# Reading an antibody interface on a YmaF-like protein

One lysine stands out on this target surface. It lies beside an arginine and other basic residues, and it faces an antibody loop made almost entirely of acids. The target is a YmaF-like protein from Fonticella tunisiensis, and the binder is an antibody Fv with a heavy chain (HC) and a light chain (LC). Every structure and every outcome below is computed, not measured, so whether any of these designs really binds is unknown.

Target sequence: MICGHTHYYEGITSCEHGHVHGFAGFTSYAPDTPGHVHYIRGVTTYNNGHVHEYCFYTCPAVPLPGGGHTHLIKGKTAYAAGHIHRMKVYSSDEIM

Starting binder: VH: QVQLVQSGAEVKKPGSSVKVSCKASGGSFKKYYISWVRQAPGQGLEWMGGIVLISGTPNYAQKFQGRVTITADESTSTAYMELSSLRSEDTAVYYCARKRAFEDDEEEEEEEEEEIWGQGTTVTVSS VL: QSALTQPASVSASPGQSITISCTGTSSDSGNLFGVSWYQQHPGKAPKLLIFDASQRPSGVSHRFSGSKSGNTASLTISGLQAEDEADYYCASEDDDPRVVFGTGTKVTVL

Co-folded model of the target and the binder:
């Protein structure tokens, strides 16, 4: 039985070395407890001859007006082609 | 600078439980994740589980699900791992390790150590 | 689940380079995420050498380098020295996350 919820996320990385990558995915499931976080992992879109992998926790839940919550997704990709990109987006509202 | 200090060695009987502590000295506690890893004599490293400190939410290796309980106490900056129904195969050194769980908007990201390990706690299970 | 597969031992002479492989058994994903490498001397806690497949923490010698292709990660130790004689473990993370260590590799400096 799966307990908890997930979030959808998508975005564009910081521009580094003249290019960006796209990313999208769903977080891990987590129970809706005070201050909870989710784990994300994935691979960016291919651009400029490479991709970047990423894996890290979201920031803690932030309440939304009218109920529900979001998470700031802030972190670094793994190195590829000698550099990293930064990720900074808010997730969707919770998905059961 | 920042250290993880674990509780002392323990000798236990089969069927009993052990609770190992891991105290973080200095620095913020909540933004970290604490892993528990054990190593039986002459064997490799085995991940048991961990805990995201800000939420108190643990996750466990499938092998230990149901026997291990990982908790934390923010007021004392201490994480705990309790292993129940001990057997001789649980004789091992138990380590805690800390890494950052999430980024905050901190300027004192001054060369923070990526991962810090405790000194280890020897648990011996014998009749 | 199953530990990541590493060779049981590798040996080489001082100054040579060695490469330790680390292979996952999860064919579903075909890729290892969050790969880290650890060095452990007898009686000591493990020391992180590589994180995110290829990154060195501050203070780790540039003689250690990591790489990954799909389901296989590699640690290379160049310019082998006597102090490199130790056990080495890889680890990866699934999407929960849960951590799986490799079986371990004993490196002997001849």
């Amino acid at each position: 039985m799966i307990c908890g919820h997930t979030h959808y996320y998508e975005g564009i990385t910081s521009c580094e070395h003249g290019h960006v990558h796209g990313f999208a995915g769903f977080t891990s499931y987590a129970p809706d407890t005070p201050g909870h976080v989710h784990y994300i992992r994935g691979v960016t879109t291919y651009n400029n001859g490479h991709v970047h992998e990423y894996c890290f926790y979201t920031c803690p839940a932030v309440p939304l007006p009218g109920g529900g919550h979001t998470h700031l997704i802030k972190g670094k990709t793994a190195y590829a082609a000698g550099h990293i990109h930064r990720m900074k987006v808010y997730s969707s509202d919770e998905i059961m | 600078q920042v250290q993880l200090v674990q509780s002392g060695a323990e000798v236990k009987k089969p069927g009993s439980s052990v609770k190992v502590s891991c105290k973080a000295s200095g620095g913020s506690f909540k933004k970290y994740y604490i892993s528990w890893v054990r190593q039986a004599p002459g064997q490799g490293l085995e991940w048991m589980g961990g805990i995201v400190l800000i939420s108190g939410t643990p996750n466990y290796a499938q092998k230990f699900q149901g026997r291990v309980t990982i908790t934390a106490d923010e007021s004392t900056s201490t994480a705990y791992m309790e292993l129940s129904s001990l057997r001789s195969e649980d004789t091992a050194v138990y380590y805690c390790a800390r890494k950052r769980a999430f980024e905050d908007d901190e300027e004192e990201e001054e060369e923070e150590e990526e991962e810090i390990w405790g000194q280890g706690t020897t648990v011996t299970v014998s009749s | 689940q199953s530990a990541l597969t590493q060779p049981a031992s590798v040996s080489a002479s001082p100054g040579q380079s060695i490469t330790i492989s680390c292979t996952g058994t999860s064919s579903d994903s075909g890729n290892l995420f969050g790969v880290s490498w650890y060095q452990q001397h007898p009686g000591k806690a493990p020391k992180l050498l590589i994180f995110d497949a290829s990154q060195r923490p501050s203070g780790v010698s540039h003689r250690f380098s990591g790489s990954k292709s799909g389901n296989t990660a590699s640690l290379t130790i160049s310019g082998l020295q006597a102090e490199d004689e130790a056990d080495y473990y890889c680890a990866s993370e699934d999407d929960d996350p849960r951590v799986v260590f490799g079986t371990g590799t004993k490196v002997t400096v001849l």

Residues are numbered sequentially along each chain as shown, not by an antibody scheme. The lysine is target K74. In the starting model, HC D105 in CDR-H3 forms a salt bridge with it. HC Y33 and V52 lie against target Y57, while LC F33 in CDR-L1 covers R41, G42, V43 and E53 of the target. Each variant below changes the template, meaning the best design so far.

## HC D105→E with LC G34→L

HC D105 pairs with target K74. LC G34, in CDR-L1, has no side chain to offer and only grazes target C55.

If I introduce D105→E and G34→L together, does predicted binding go down?

Result: No, it goes up, and by a large margin. Both substitutions enter the template. In the new model, E105 rests on target L72, hydrogen-bonds to Y90 and keeps K74 through a backbone hydrogen bond. L34 covers E53 and C55, with a backbone hydrogen bond to E53. A likely reason is added reach and greasy surface, but the pair is not separated here.

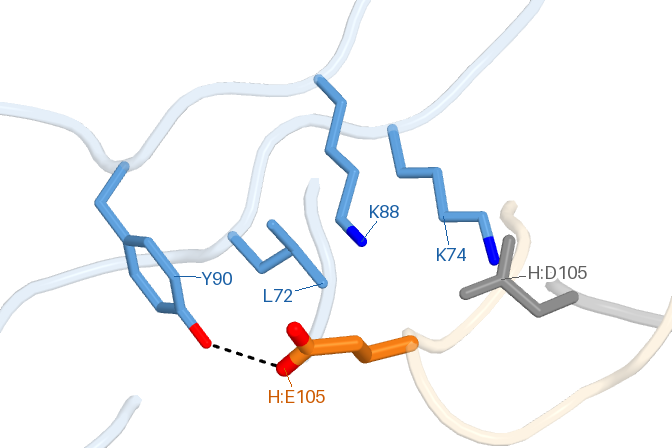
HC D105→E, with the old binder laid onto the new pose: old side chain gray, new one orange, and target residues L72, K74, K88 and Y90 blue. The close-ups each come from a single predicted structure, whose polar contacts are dashed; a bond that most other predictions lack is treated as absent in the text.

## HC Y33→R with LC Q55→M

HC Y33, in CDR-H1, lies against target Y57. LC Q55, in CDR-L2, lies against target Y79.

Does the Y33→R, Q55→M variant show enhanced predicted affinity over the template?

Result: No, it is comparable, and the template stays as it was. R33 still covers Y57 and M55 still covers Y79, while LC D95 gains contact with target R41. Long side chains can probably cover a tyrosine whether or not they are aromatic, which would explain the small effect.

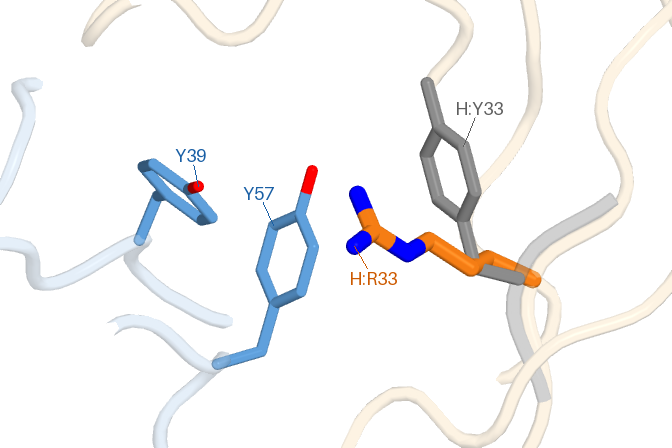
HC Y33→R beside target residues Y39 and Y57.

## LC F33→N

In the template, LC F33 presses its aromatic ring onto target R41, E53 and C55. The substitution puts a short, polar amide there.

Describe the predicted binding consequence of the F33→N variant.

Result: Decline. The predicted loss is large, and the substitution is dropped. N33 cannot be placed reliably against the target, so there are no new contacts to read. Asparagine is probably too small and too polar to replace the ring's hydrophobic cover.

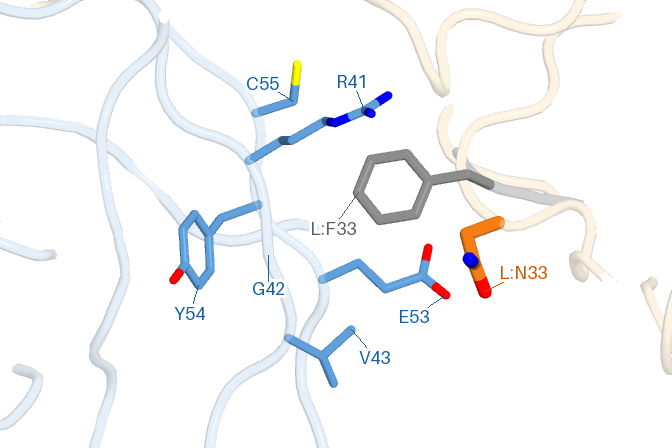
LC F33→N with target residues R41, G42, V43, E53, Y54 and C55.

## HC A101→I with LC L32→Q

HC A101, near the start of CDR-H3, touches target Y57 and shares a backbone-to-backbone hydrogen bond with it. LC L32, in CDR-L1, only grazes target E53.

Would one anticipate this variant to bind the target less well than the template?

Result: Yes, much weaker binding is predicted, and neither substitution is kept. The model gives no dependable placement for I101 or Q32. The bulkier isoleucine may disturb a tight backbone contact, but the polar glutamine changes at the same time, so the blame cannot be assigned.

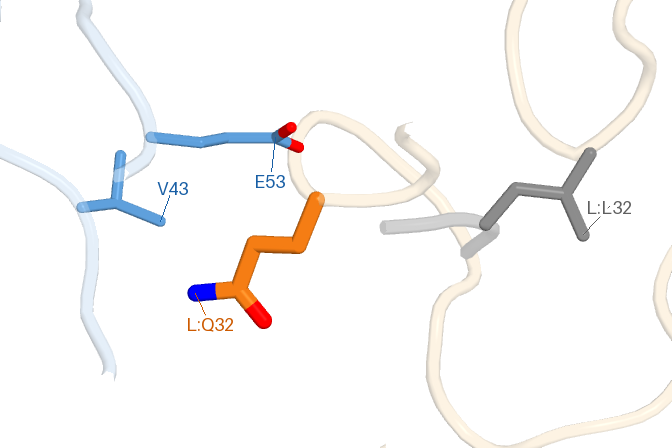
LC L32→Q, with the variant laid onto the earlier design's pose, near target residues V43 and E53.

## LC D52→N

LC D52, in CDR-L2, touches target A78 and Y79, and its side chain hydrogen-bonds to the backbone of Y79. Asparagine has nearly the same size but no charge.

If I introduce D52→N, does predicted binding go down?

Result: Yes, it drops sharply, and D52 remains in the template. N52 keeps A78 but loses Y79. LC Q55 picks up a hydrogen bond to the Y79 backbone, and HC E109 gains a backbone hydrogen bond to R86, yet L34 loses its backbone bond to E53 and LC F51 leaves Y79. The likely reason is that a neutral amide is a poorer hydrogen-bonding partner here than the charged acid.

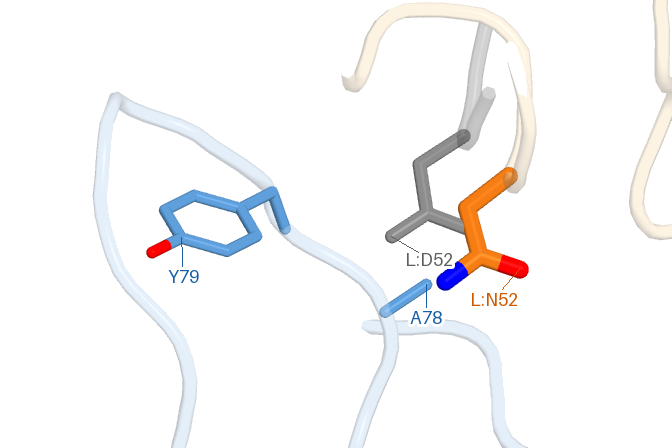
LC D52→N with target residues A78 and Y79.

## HC E103→W with HC E109→D

Both residues sit in CDR-H3. E103 lies against target K74 and forms a salt bridge with R86. E109 is only loosely near K76 and R86.

Does the E103→W, E109→D variant show enhanced predicted affinity over the template?

Result: No, its predicted affinity is comparable, so the template is unchanged. W103 only brushes C59 and K74, while D109 now contacts R86 and forms a salt bridge with it. One acid seems to take over the arginine that the other gives up, which may be why the prediction hardly moves.

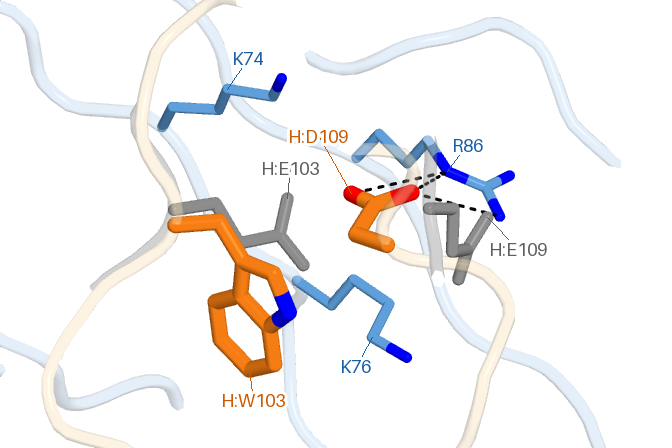
HC E103→W and E109→D with target residues K74, K76 and R86.

## HC S55→R with LC D52→F

HC S55, in CDR-H2, passes close to target G35, H36 and V37 without firm contact. LC D52 still holds the Y79 backbone and touches A78 and Y79.

Describe the predicted binding consequence of the S55→R, D52→F variant.

Result: Decline. The predicted drop is large, and the variant is discarded. Neither new side chain settles into a reliable position. Phenylalanine has no acid with which to bond to the Y79 backbone, a plausible cause, though the arginine's share is unknown.

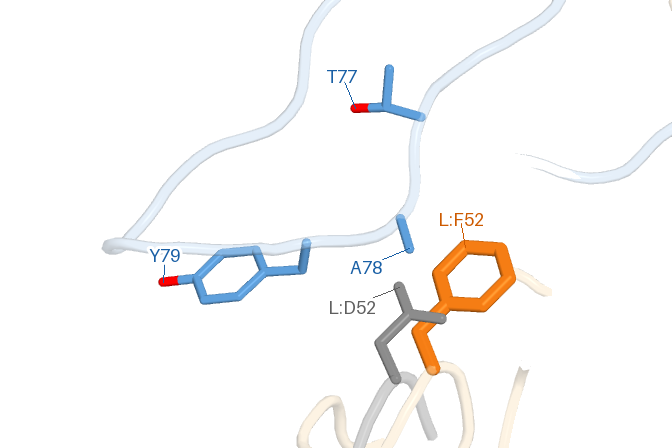
LC D52→F with target residues T77, A78 and Y79.

## LC F33→L

LC F33 covers target R41, E53 and C55. Leucine remains hydrophobic but is smaller and has no ring.

Would one anticipate the F33→L variant to bind the target less well than the template?

Result: Yes, the model predicts weaker binding, so F33 stays. L33 still touches R41 and E53 but no longer reaches C55. The smaller side chain probably leaves part of the surface uncovered.

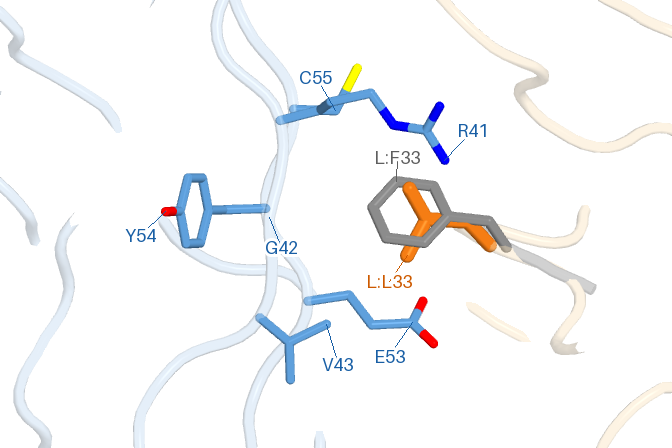
LC F33→L with target residues R41, G42, V43, E53, Y54 and C55.

## LC F51→I

LC F51, a framework residue next to CDR-L2, lies against target Y79.

If I introduce F51→I, does predicted binding go down?

Result: No, it holds steady, and the template is not changed. I51 makes no lasting contact with the target. Since the contact disappears without a visible penalty, the ring at this edge probably contributes little.

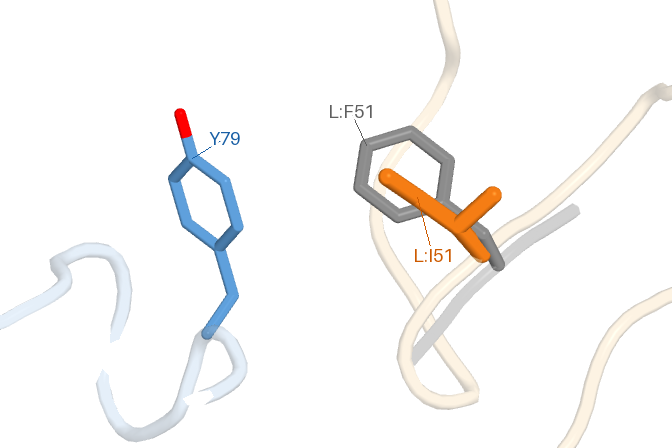
LC F51→I with target residue Y79.

## LC F51→E with LC Q55→W

LC F51 and Q55 both lie against target Y79. This variant puts an acid at the first position and a large aromatic at the second.

Does the F51→E, Q55→W variant show enhanced predicted affinity over the template?

Result: No, the prediction is comparable, and neither substitution is carried forward. E51 barely meets Y79, while W55 covers Y79 and extends to G82. The larger aromatic may make up for contact lost at 51, though the pair cannot show this directly.

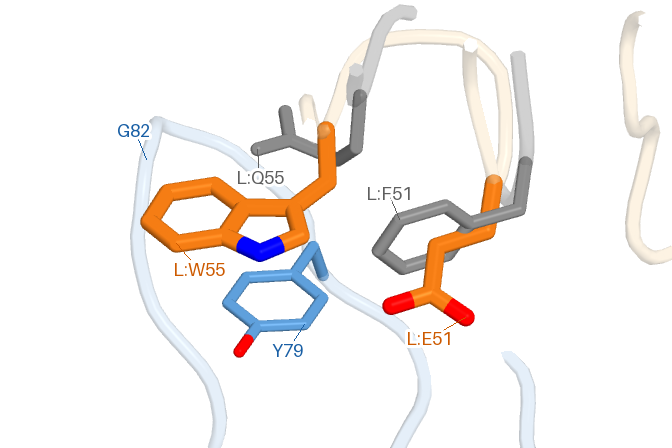
LC Q55→W and F51→E with target residues Y79 and G82.

## LC F33→M with LC P97→K

LC F33 covers target R41, E53 and C55. LC P97, in CDR-L3, rests on target Y39.

Describe the predicted binding consequence of the F33→M, P97→K variant.

Result: Decline. The predicted loss is large, and the template stands. M33 touches R41, G42, V43 and E53, and K97 touches Y39 and Y57, but LC D94 loses its backbone hydrogen bond to R41. The contacts do not account for so large a fall, nor do they say which substitution causes it.

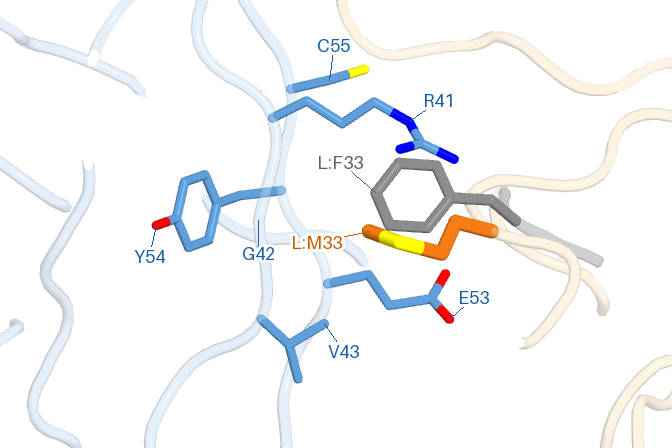
LC F33→M with target residues R41, G42, V43, E53, Y54 and C55.

## LC L32→V

LC L32 only skims target E53. Valine is similarly hydrophobic and slightly smaller.

Would one anticipate the L32→V variant to bind the target less well than the template?

Result: Yes, weaker binding is predicted, and L32 is retained. V32 skims E53 just as leucine does, so the contacts leave the decline unexplained. The residue may matter more for supporting its own loop than for touching the target.

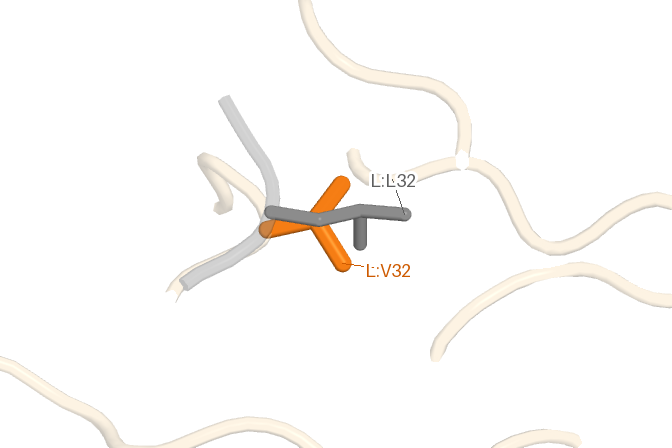
LC L32→V, with no target residue close enough to be drawn.

## HC I54→L with LC F33→W

HC I54, in CDR-H2, lies against target V37 and P60. LC F33 holds its usual place over R41, E53 and C55.

If I introduce I54→L and F33→W together, does predicted binding go down?

Result: Yes, it drops by a large margin, and both substitutions are rejected. L54 keeps P60 but loses V37. W33 covers R41, G42, V43 and E53 but not C55, and LC L34 loses its backbone hydrogen bond to E53. Tryptophan's extra bulk may disturb the neighboring contacts, although I54→L could share the blame.

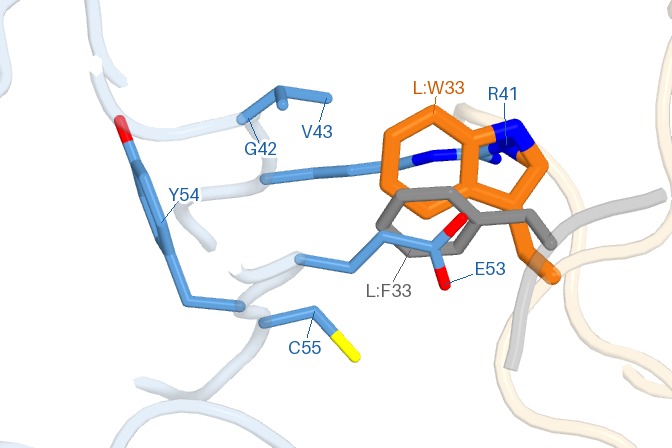
LC F33→W with target residues R41, G42, V43, E53, Y54 and C55.

## HC E103→Y

HC E103 lies against target K74 and forms a salt bridge with R86. Tyrosine gives up the charge for an aromatic ring.

Does the E103→Y variant show enhanced predicted affinity over the template?

Result: Yes, predicted affinity is enhanced by a clear margin, and Y103 joins the template. Y103 itself only grazes C59 and K74. HC E109, however, now contacts K74 and G75, and its side chain hydrogen-bonds to the G75 backbone. The gain probably comes through this neighboring acid more than through the tyrosine.

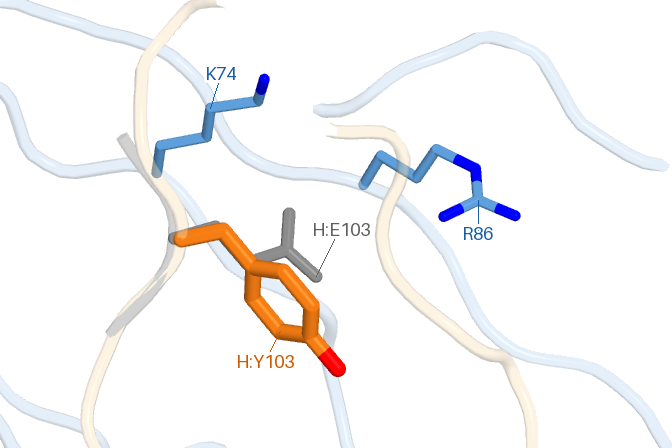
HC E103→Y with target residues K74 and R86.

## LC L34→M with LC D94→T

LC L34 covers target E53 and C55 and has a backbone hydrogen bond to E53. LC D94, in CDR-L3, has a backbone hydrogen bond to R41.

Describe the predicted binding consequence of the L34→M, D94→T variant.

Result: Improvement. The predicted gain is clear, and both substitutions enter the template. M34 keeps the old contacts and adds A78, while T94 barely meets R41. LC E93 and R98 now touch Y39, and R98 hydrogen-bonds to Y57; in exchange, P97 leaves Y39 and HC E105 loses its backbone bond to K74. Methionine's longer hydrophobic chain may help, but D94→T is not tested apart from it.

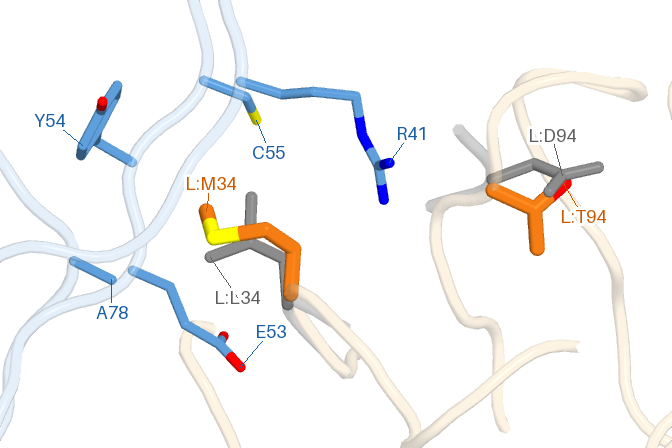
LC L34→M and D94→T with target residues R41, E53, Y54, C55 and A78.

## HC E105→D with LC M34→F

HC E105 now lies against target L72 and K88, forms a salt bridge with K88 and hydrogen-bonds to Y90. LC M34 covers E53, C55 and A78.

Would one anticipate the E105→D, M34→F variant to bind the target less well than the template?

Result: Yes, the computed outcome is weaker binding, and the template keeps E105 and M34. D105 retains L72 and the K88 salt bridge and gains a backbone bond to K74, but it loses Y90. F34 adds Y54 to its contacts. Elsewhere, HC E109 loses its salt bridge with K74 and LC E93 loses Y39 and C55. The shorter acid probably reaches less far, though the two substitutions are not separated.

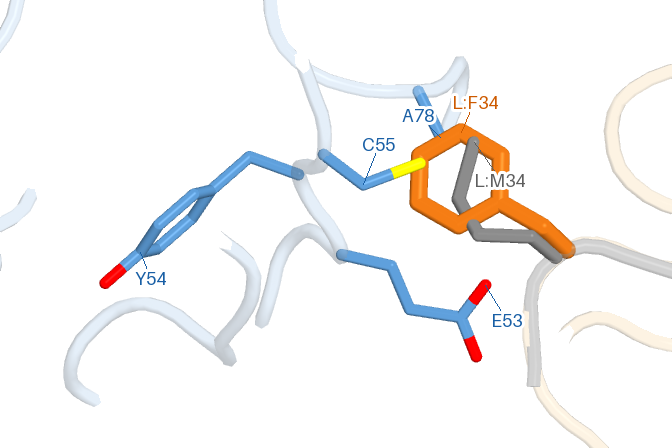
LC M34→F with target residues E53, Y54, C55 and A78.

## The best design

The best design carries HC E103→Y and D105→E, with LC G34→M and D94→T. Its predicted binding is far better than that of the starting binder, and its modelled interface is confident.

Best binder: VH: QVQLVQSGAEVKKPGSSVKVSCKASGGSFKKYYISWVRQAPGQGLEWMGGIVLISGTPNYAQKFQGRVTITADESTSTAYMELSSLRSEDTAVYYCARKRAFYDEEEEEEEEEEEIWGQGTTVTVSS VL: QSALTQPASVSASPGQSITISCTGTSSDSGNLFMVSWYQQHPGKAPKLLIFDASQRPSGVSHRFSGSKSGNTASLTISGLQAEDEADYYCASETDDPRVVFGTGTKVTVL

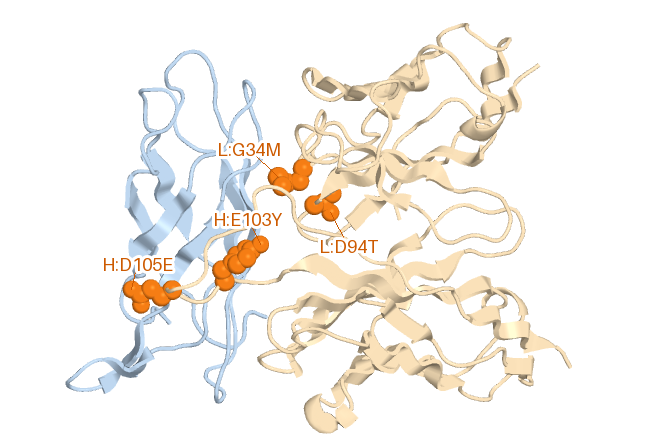
The whole final complex, with the target pale blue, the binder pale orange, and the side chains that differ from the start shown as orange spheres.

## What this target wants from a binder

The predictions favor acids in CDR-H3 facing the target's basic patch of K74, R86 and K88. Glutamate looks better than aspartate at HC 105, because the substitution in each direction points the same way, though always with a partner change. Not every acid is needed: at HC 103 tyrosine alone improves the prediction, while E109 holds K74, G75 and R86.

On the light chain, the predictions favor phenylalanine at 33, over R41, G42, E53 and C55. Asparagine and leucine both lose ground there on their own, and methionine and tryptophan do so in company. Position 34 appears to want a flexible hydrophobic side chain, with methionine the best seen, though every test there was paired. The predictions also favor keeping the acid of D52, which holds the Y79 backbone, and keeping L32, even though it scarcely touches the target.

HC A101, S55 and I54 are best left alone as a caution, since each was changed only alongside another residue in a variant whose prediction fell. LC 51 and 55 look tolerant, as does HC 33, so they are reasonable places to vary for other purposes. The broader lesson is to avoid judging a substitution by its contacts alone: some variants here keep or widen their contacts and are still predicted to bind less well.